# Antibody Fv design against a Eubacteriales carrier domain-containing protein

This site on a carrier domain-containing protein from Eubacteriales mixes leucines and valines with charged and polar side chains on a mostly helical surface. An antibody has to cover the nonpolar patches without stripping water from nearby polar groups and leaving them unpaired. Every structure here is computed, and every verdict on binding comes from a prediction about the interface, not from a measurement.

Target: MRPGTPDPGISALSAKKEAYLMQLSDDVILNLIASVCGTPRALEDGVDLIESGLMDSLARITLFEGLEDLGVELSPTQLSPDALRSARSILAAVREAL

Starting design: VH: QVQLQQSGAEVMKPGASVKISCKGTGYIFSITVIEWVKQRPGHGLERIGEINTLNGKTNYNEKFRGKATFTADKSSKTAYMQLSSLTSEDSAVYYCARDGVGVFSLAYWGQGTSVTVSS VL: DVLMTQTPLSLPVSLGDQASISCRSSQSLPKLFDYYFLEWYLQKPGQSPKLLIYKSSDRASGVPDRFSGSGSGTDFTLKISRVEAEDLGVYYCFQQYDYPYTFGGGTKLEIK

Antibody residues are marked HC (heavy chain) or LC (light chain), and unmarked residues belong to the target. Numbering runs sequentially along each chain. Each mutant is made from the running best, initially the starting design, and compared with it.

Mutant 1. HC Ile31Val, in CDR-H1, leaves predicted binding about the same. The isoleucine lies against Gly66, Asp69 and Leu70, whereas the shorter valine meets Leu32. The hydrogen bond from HC Ser30 to Asp69 is lost, as are HC Phe104 contacts with Asp27 and Leu30, so gains and losses may cancel.

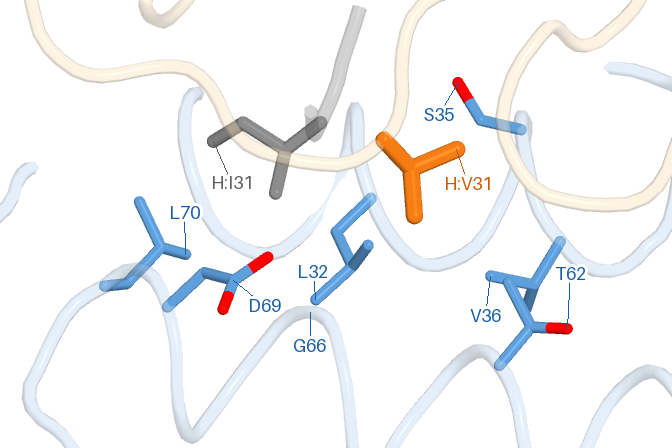
HC Ile31Val, with the old side chain gray, the new one orange, and target residues including Leu32, Gly66, Asp69 and Leu70 blue. Throughout, dashed lines are the polar contacts of just the one model drawn; the description keeps to bonds found in a majority of the models.

Mutant 2. HC Val101Ile in CDR-H3 with LC Phe33Leu in CDR-L1 is expected to hurt. HC Ile101 keeps Val28 and adds Tyr20. LC Leu33 keeps Leu30 and Arg88 but trades Ala87 and Leu91 for Leu43. A leucine may fill this patch less well than a broad ring, though neither substitution is tested alone.

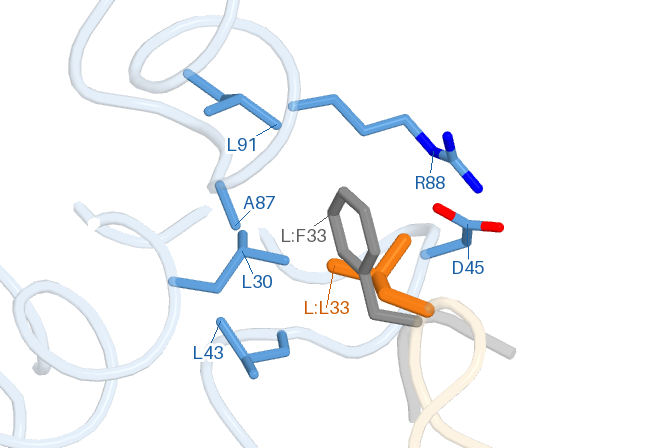
LC Phe33Leu with target Leu30, Leu43, Ala87, Arg88 and Leu91.

Mutant 3. LC Tyr35Ile, in CDR-L1, is expected to help and becomes the running best. The tyrosine's hydrogen bond to Asp27 gives way to a glancing contact. Elsewhere, hydrogen bonds form from HC Asn55 to Thr62 and from the HC Gly102 backbone to Asn31, which suggests that removing the ring lets other loops settle more favorably.

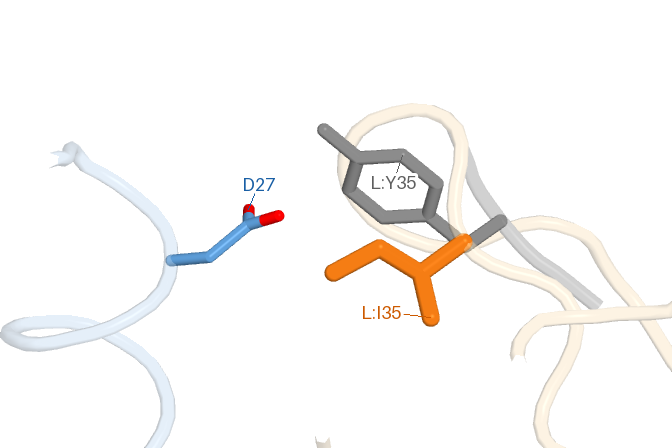
LC Tyr35Ile with target Asp27.

Mutant 4. LC Asp98Glu, in CDR-L3, makes little difference to the prediction and is not kept. Either acid forms a salt bridge with Arg41, whose flexible side chain can probably accommodate the extra methylene.

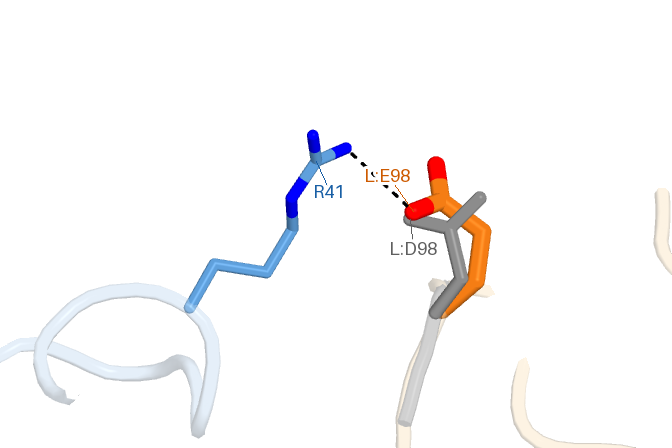
LC Asp98Glu with target Arg41.

Mutant 5. With HC Ser30Lys in CDR-H1 and HC Val101Ile, the design is about as likely to bind, by the model, so the running best stands. The lysine rests against Asp69 in place of the serine's hydrogen bond, without forming a salt bridge. The isoleucine covers Val28, as the valine does.

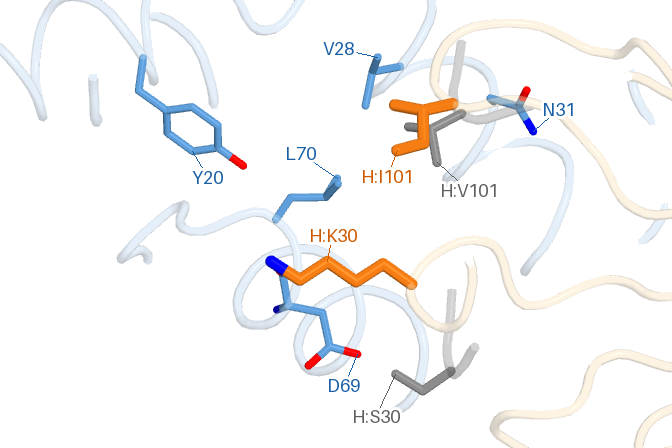
HC Ser30Lys and HC Val101Ile with target residues including Val28 and Asp69.

Mutant 6. HC Gly100Asp in CDR-H3 with LC Leu32Glu in CDR-L1 is expected to hurt badly. In the running best, the glycine grazes Asn31 and the leucine leans on Leu43 and Glu44. The mutant cannot be placed reliably on the target. An acid beside Glu44 could be repelled, and replacing glycine could strain the loop, but these effects cannot be separated.

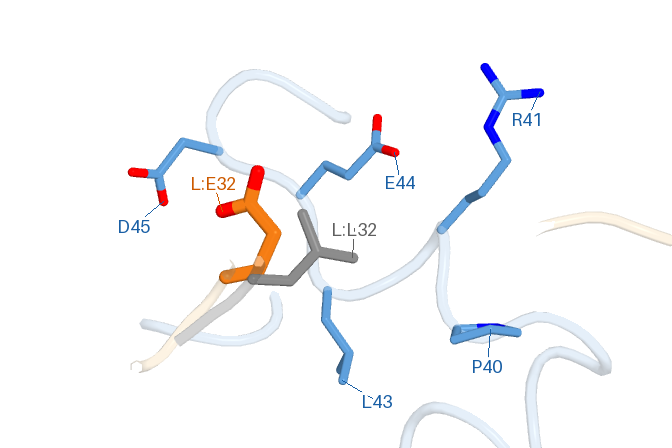
LC Leu32Glu with target Pro40, Arg41, Leu43, Glu44 and Asp45.

Mutant 7. LC Tyr101Phe, in CDR-L3, is predicted to be neutral and is left behind. The tyrosine skims Gly38, Thr39 and Pro40, while the phenylalanine sits against Pro40. The hydroxyl appears dispensable here.

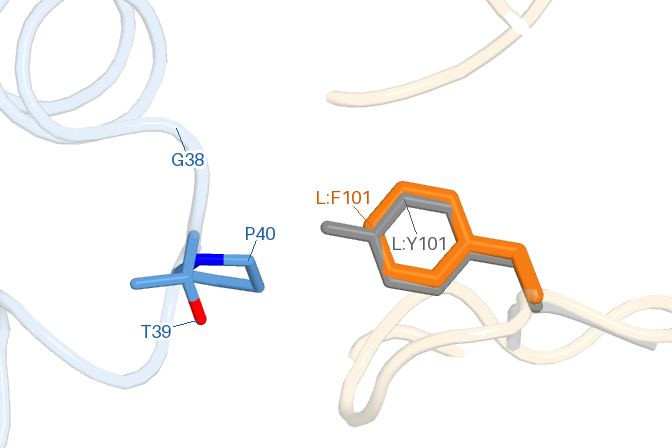
LC Tyr101Phe with target Gly38, Thr39 and Pro40.

Mutant 8. LC Tyr97Glu, in CDR-L3, makes the design far less likely to bind, by the model. The tyrosine lies along Arg41 and hydrogen-bonds to both Arg41 and Glu44; with glutamate, no trustworthy complex emerges. Although an acid could pair with arginine, it lacks the ring and the hydrogen-bond donor, and probably repels Glu44.

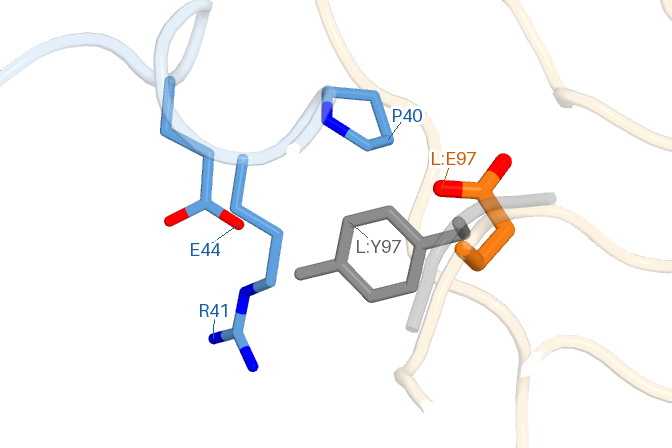
LC Tyr97Glu laid onto the earlier design's pose, with target Pro40, Arg41 and Glu44.

Mutant 9. HC Ile31Val together with LC Tyr99Leu in CDR-L3 is expected to help, and both are carried forward. The valine again leaves Gly66, Asp69 and Leu70 for Leu32. LC Tyr99 has no lasting contact, and its replacement only brushes Gly38. These contacts do not explain the gain, and the valine's neutral result in mutant 1 comes from a different background.

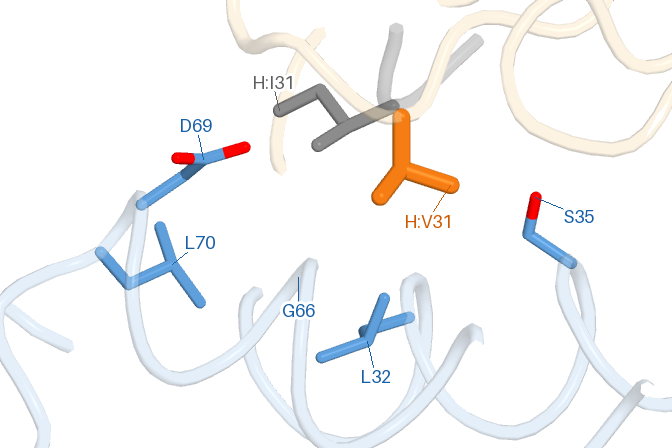
HC Ile31Val with target Leu32, Ser35, Gly66, Asp69 and Leu70.

Mutant 10. Combining HC Phe29Pro, HC Ser30Lys, HC Val101Ile and HC Val103Leu gives a new running best, more likely to bind by the model. In CDR-H1, the proline gives up the phenylalanine's contact with Leu70. The lysine lies across Glu65 and Asp69, where the serine only grazes Asp69, and both its backbone and HC Tyr27 hydrogen-bond to Asp69. In CDR-H3, the isoleucine stays on Val28, and the leucine's backbone turns a faint contact with Asn31 into a hydrogen bond. Better loop positioning is a plausible cause, but no single substitution can take the credit.

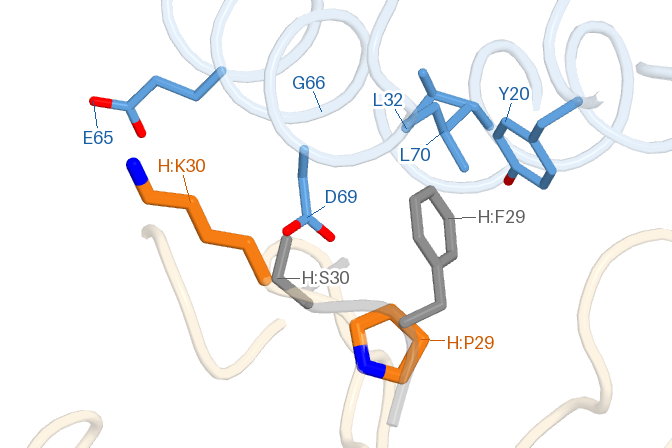
HC Ser30Lys and HC Phe29Pro with target residues including Glu65, Asp69 and Leu70.

Mutant 11. HC Val31Met, HC Val33His, HC Gly102Lys and LC Phe33Ile are together expected to hurt severely. The methionine trades Thr62 for Ser35 and Val36, and the histidine closes on Ser35. However, the lysine loses the glycine's backbone hydrogen bond to Asn31, the isoleucine drops Ala87, and HC Tyr27 no longer bonds to Asp69. The added heavy-chain bulk may displace the loops.

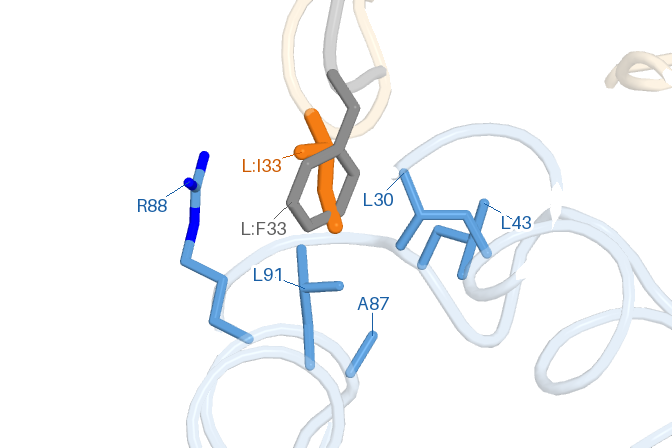
LC Phe33Ile with target Leu30, Leu43, Ala87, Arg88 and Leu91.

Mutant 12. By the model, HC Leu54Gly in CDR-H2, HC Leu103Tyr, HC Phe104Thr and LC Asp98Tyr make binding less likely. HC Phe104 spans Asp27, Leu30, Asn31 and Leu43, while the small threonine reaches only Asn31. Both altered CDR-H3 residues lose their backbone hydrogen bonds to Asn31. The glycine scarcely reaches Glu65 and the salt bridge to Arg41 disappears, so several losses could contribute.

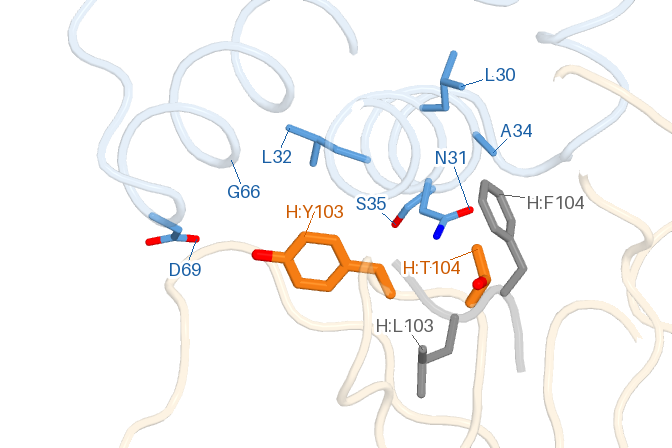
HC Phe104Thr and HC Leu103Tyr with target residues including Leu30, Asn31 and Ala34.

Mutant 13. HC Asn55Ser in CDR-H2 with HC Ile101Leu is expected neither to help nor to hurt, and is not adopted. The serine stays against Leu58 and Thr62 without the asparagine's hydrogen bond, and the leucine loosens from Val28. New contacts, including a hydrogen bond from HC Lys57 to the Cys37 backbone, may compensate.

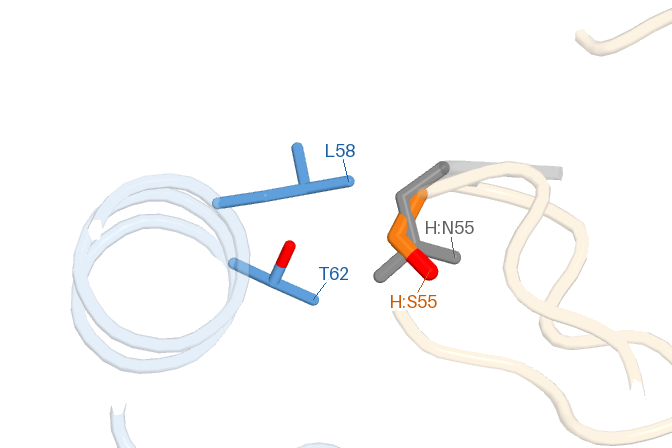
HC Asn55Ser with target Leu58 and Thr62.

Mutant 14. The set HC Asn55Phe, HC Phe104Tyr, LC Ile35Thr and LC Tyr101Phe is expected to hurt. HC Phe55 gains Ile61 but cannot hydrogen-bond to Thr62 through its side chain. HC Tyr104 moves from Asp27, Leu30 and Leu43 toward Ala34, Ser35 and Pro40, and both its backbone and HC Asp99 lose hydrogen bonds to Asn31. LC Thr35 loses a marginal Asp27 contact and LC Phe101 keeps Pro40, so the heavy-chain changes seem the likelier cause.

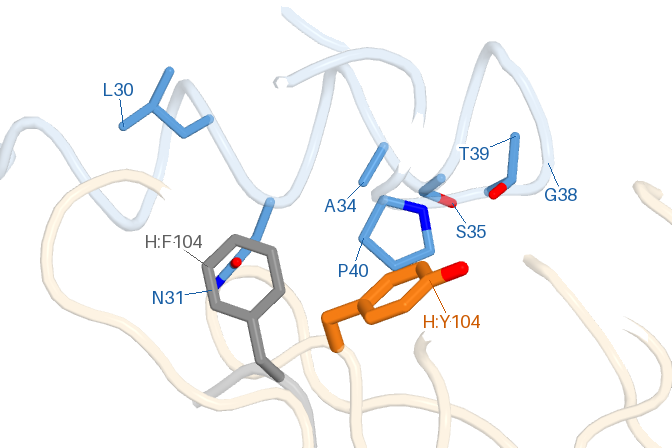
HC Phe104Tyr with target residues including Leu30, Asn31, Ala34, Ser35 and Pro40.

Mutant 15. With HC Pro29Phe, HC Asp99Asn, LC Leu32Pro and LC Ile35Gln, the model finds binding less likely. The restored phenylalanine meets Asp69, but the HC Tyr27 bond to that acid is lost. HC Asn99, in CDR-H3, fails to keep the aspartate's hydrogen bond to Asn31, perhaps because an amide is a weaker acceptor. LC Pro32 holds Leu43 but releases Glu44, and LC Gln35 remains at the fringe of Asp27.

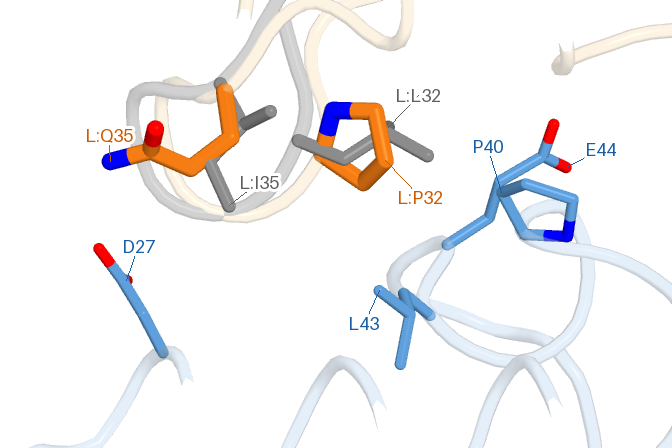
LC Leu32Pro and LC Ile35Gln with target Asp27, Pro40, Leu43 and Glu44.

Mutant 16. HC Glu50Asp, in CDR-H2, leaves the prediction essentially unchanged and is not kept. The glutamate only brushes Gly38 and the shorter acid makes no consistent contact, so there is apparently little to lose.

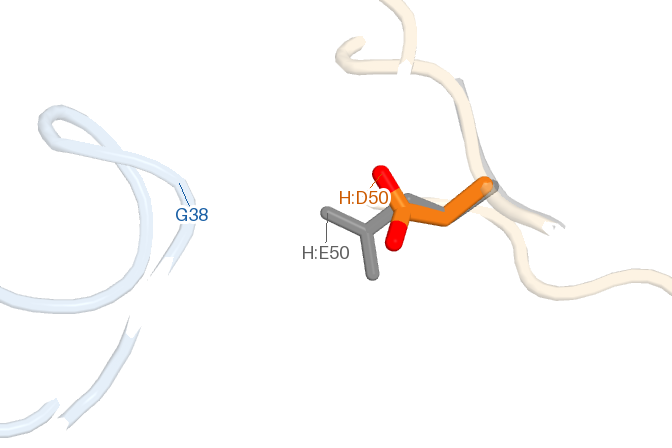
HC Glu50Asp with target Gly38.

Mutant 17. HC Asn52Arg and HC Asn59Asp in CDR-H2, with LC Phe33Tyr and LC Gln96Trp, are expected to hurt. The arginine gains hydrogen bonding to Ser35, and the tyrosine bonds to the Arg88 backbone while losing Ala87. The aspartate drops a faint Gly38 contact, and the tryptophan, like the glutamine, hardly reaches Pro40. The new bonds may not repay those lost from HC Tyr27 to Asp69 and from HC Asp99 to Asn31.

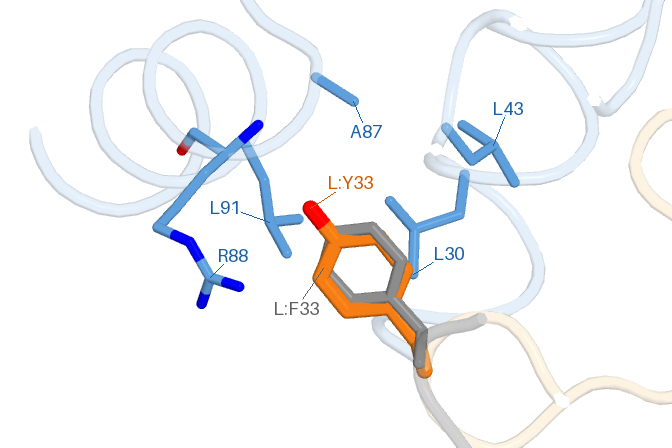
LC Phe33Tyr with target Leu30, Leu43, Ala87, Arg88 and Leu91.

The best design overall is mutant 10, which carries HC Phe29Pro, HC Ser30Lys, HC Ile31Val, HC Val101Ile, HC Val103Leu, LC Tyr35Ile and LC Tyr99Leu. Its interface is confidently predicted, and by the model it is far more likely to bind than the starting design.

Final design: VH: QVQLQQSGAEVMKPGASVKISCKGTGYIPKVTVIEWVKQRPGHGLERIGEINTLNGKTNYNEKFRGKATFTADKSSKTAYMQLSSLTSEDSAVYYCARDGIGLFSLAYWGQGTSVTVSS VL: DVLMTQTPLSLPVSLGDQASISCRSSQSLPKLFDIYFLEWYLQKPGQSPKLLIYKSSDRASGVPDRFSGSGSGTDFTLKISRVEAEDLGVYYCFQQYDLPYTFGGGTKLEIK

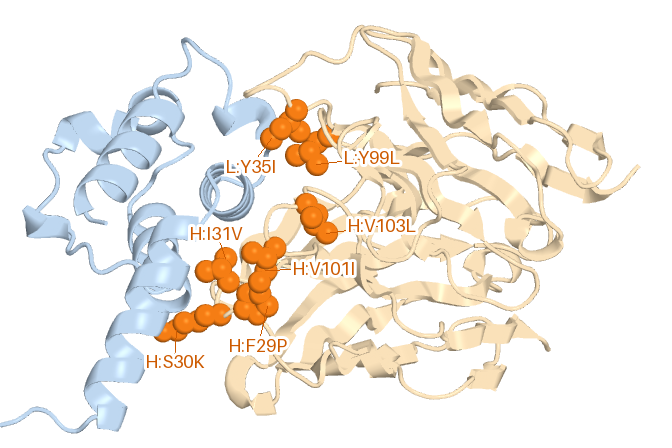
The whole final complex, with the target pale blue, the binder pale orange and side chains that differ from the start as orange spheres.

The predictions favor a CDR-H3 that hydrogen-bonds to Asn31 through the acid of HC Asp99 and the backbone of HC Gly102, HC Leu103 and HC Phe104, with an aliphatic side chain at HC 101 over Val28. They favor phenylalanines at HC 104 and LC 33 over Leu30 and Leu43, although replacements there are tested only in combination. In CDR-H1, HC Tyr27 and HC Lys30 engage Asp69 while the compact HC Val31 meets Leu32 and Thr62.

On the light chain, the clearest predicted preferences are tyrosine at LC 97, bridging Arg41 and Glu44, and isoleucine over tyrosine at LC 35. Either acid at LC 98 pairs with Arg41, LC Lys55 pairs with Asp27, LC Leu32 covers Leu43, and either tyrosine or phenylalanine at LC 101 suits Pro40. The predictions argue against acids facing Glu44, against shrinking or hydroxylating the phenylalanines over Leu30, and against buying new contacts at the cost of the hydrogen bonds to Asn31 and Asp69.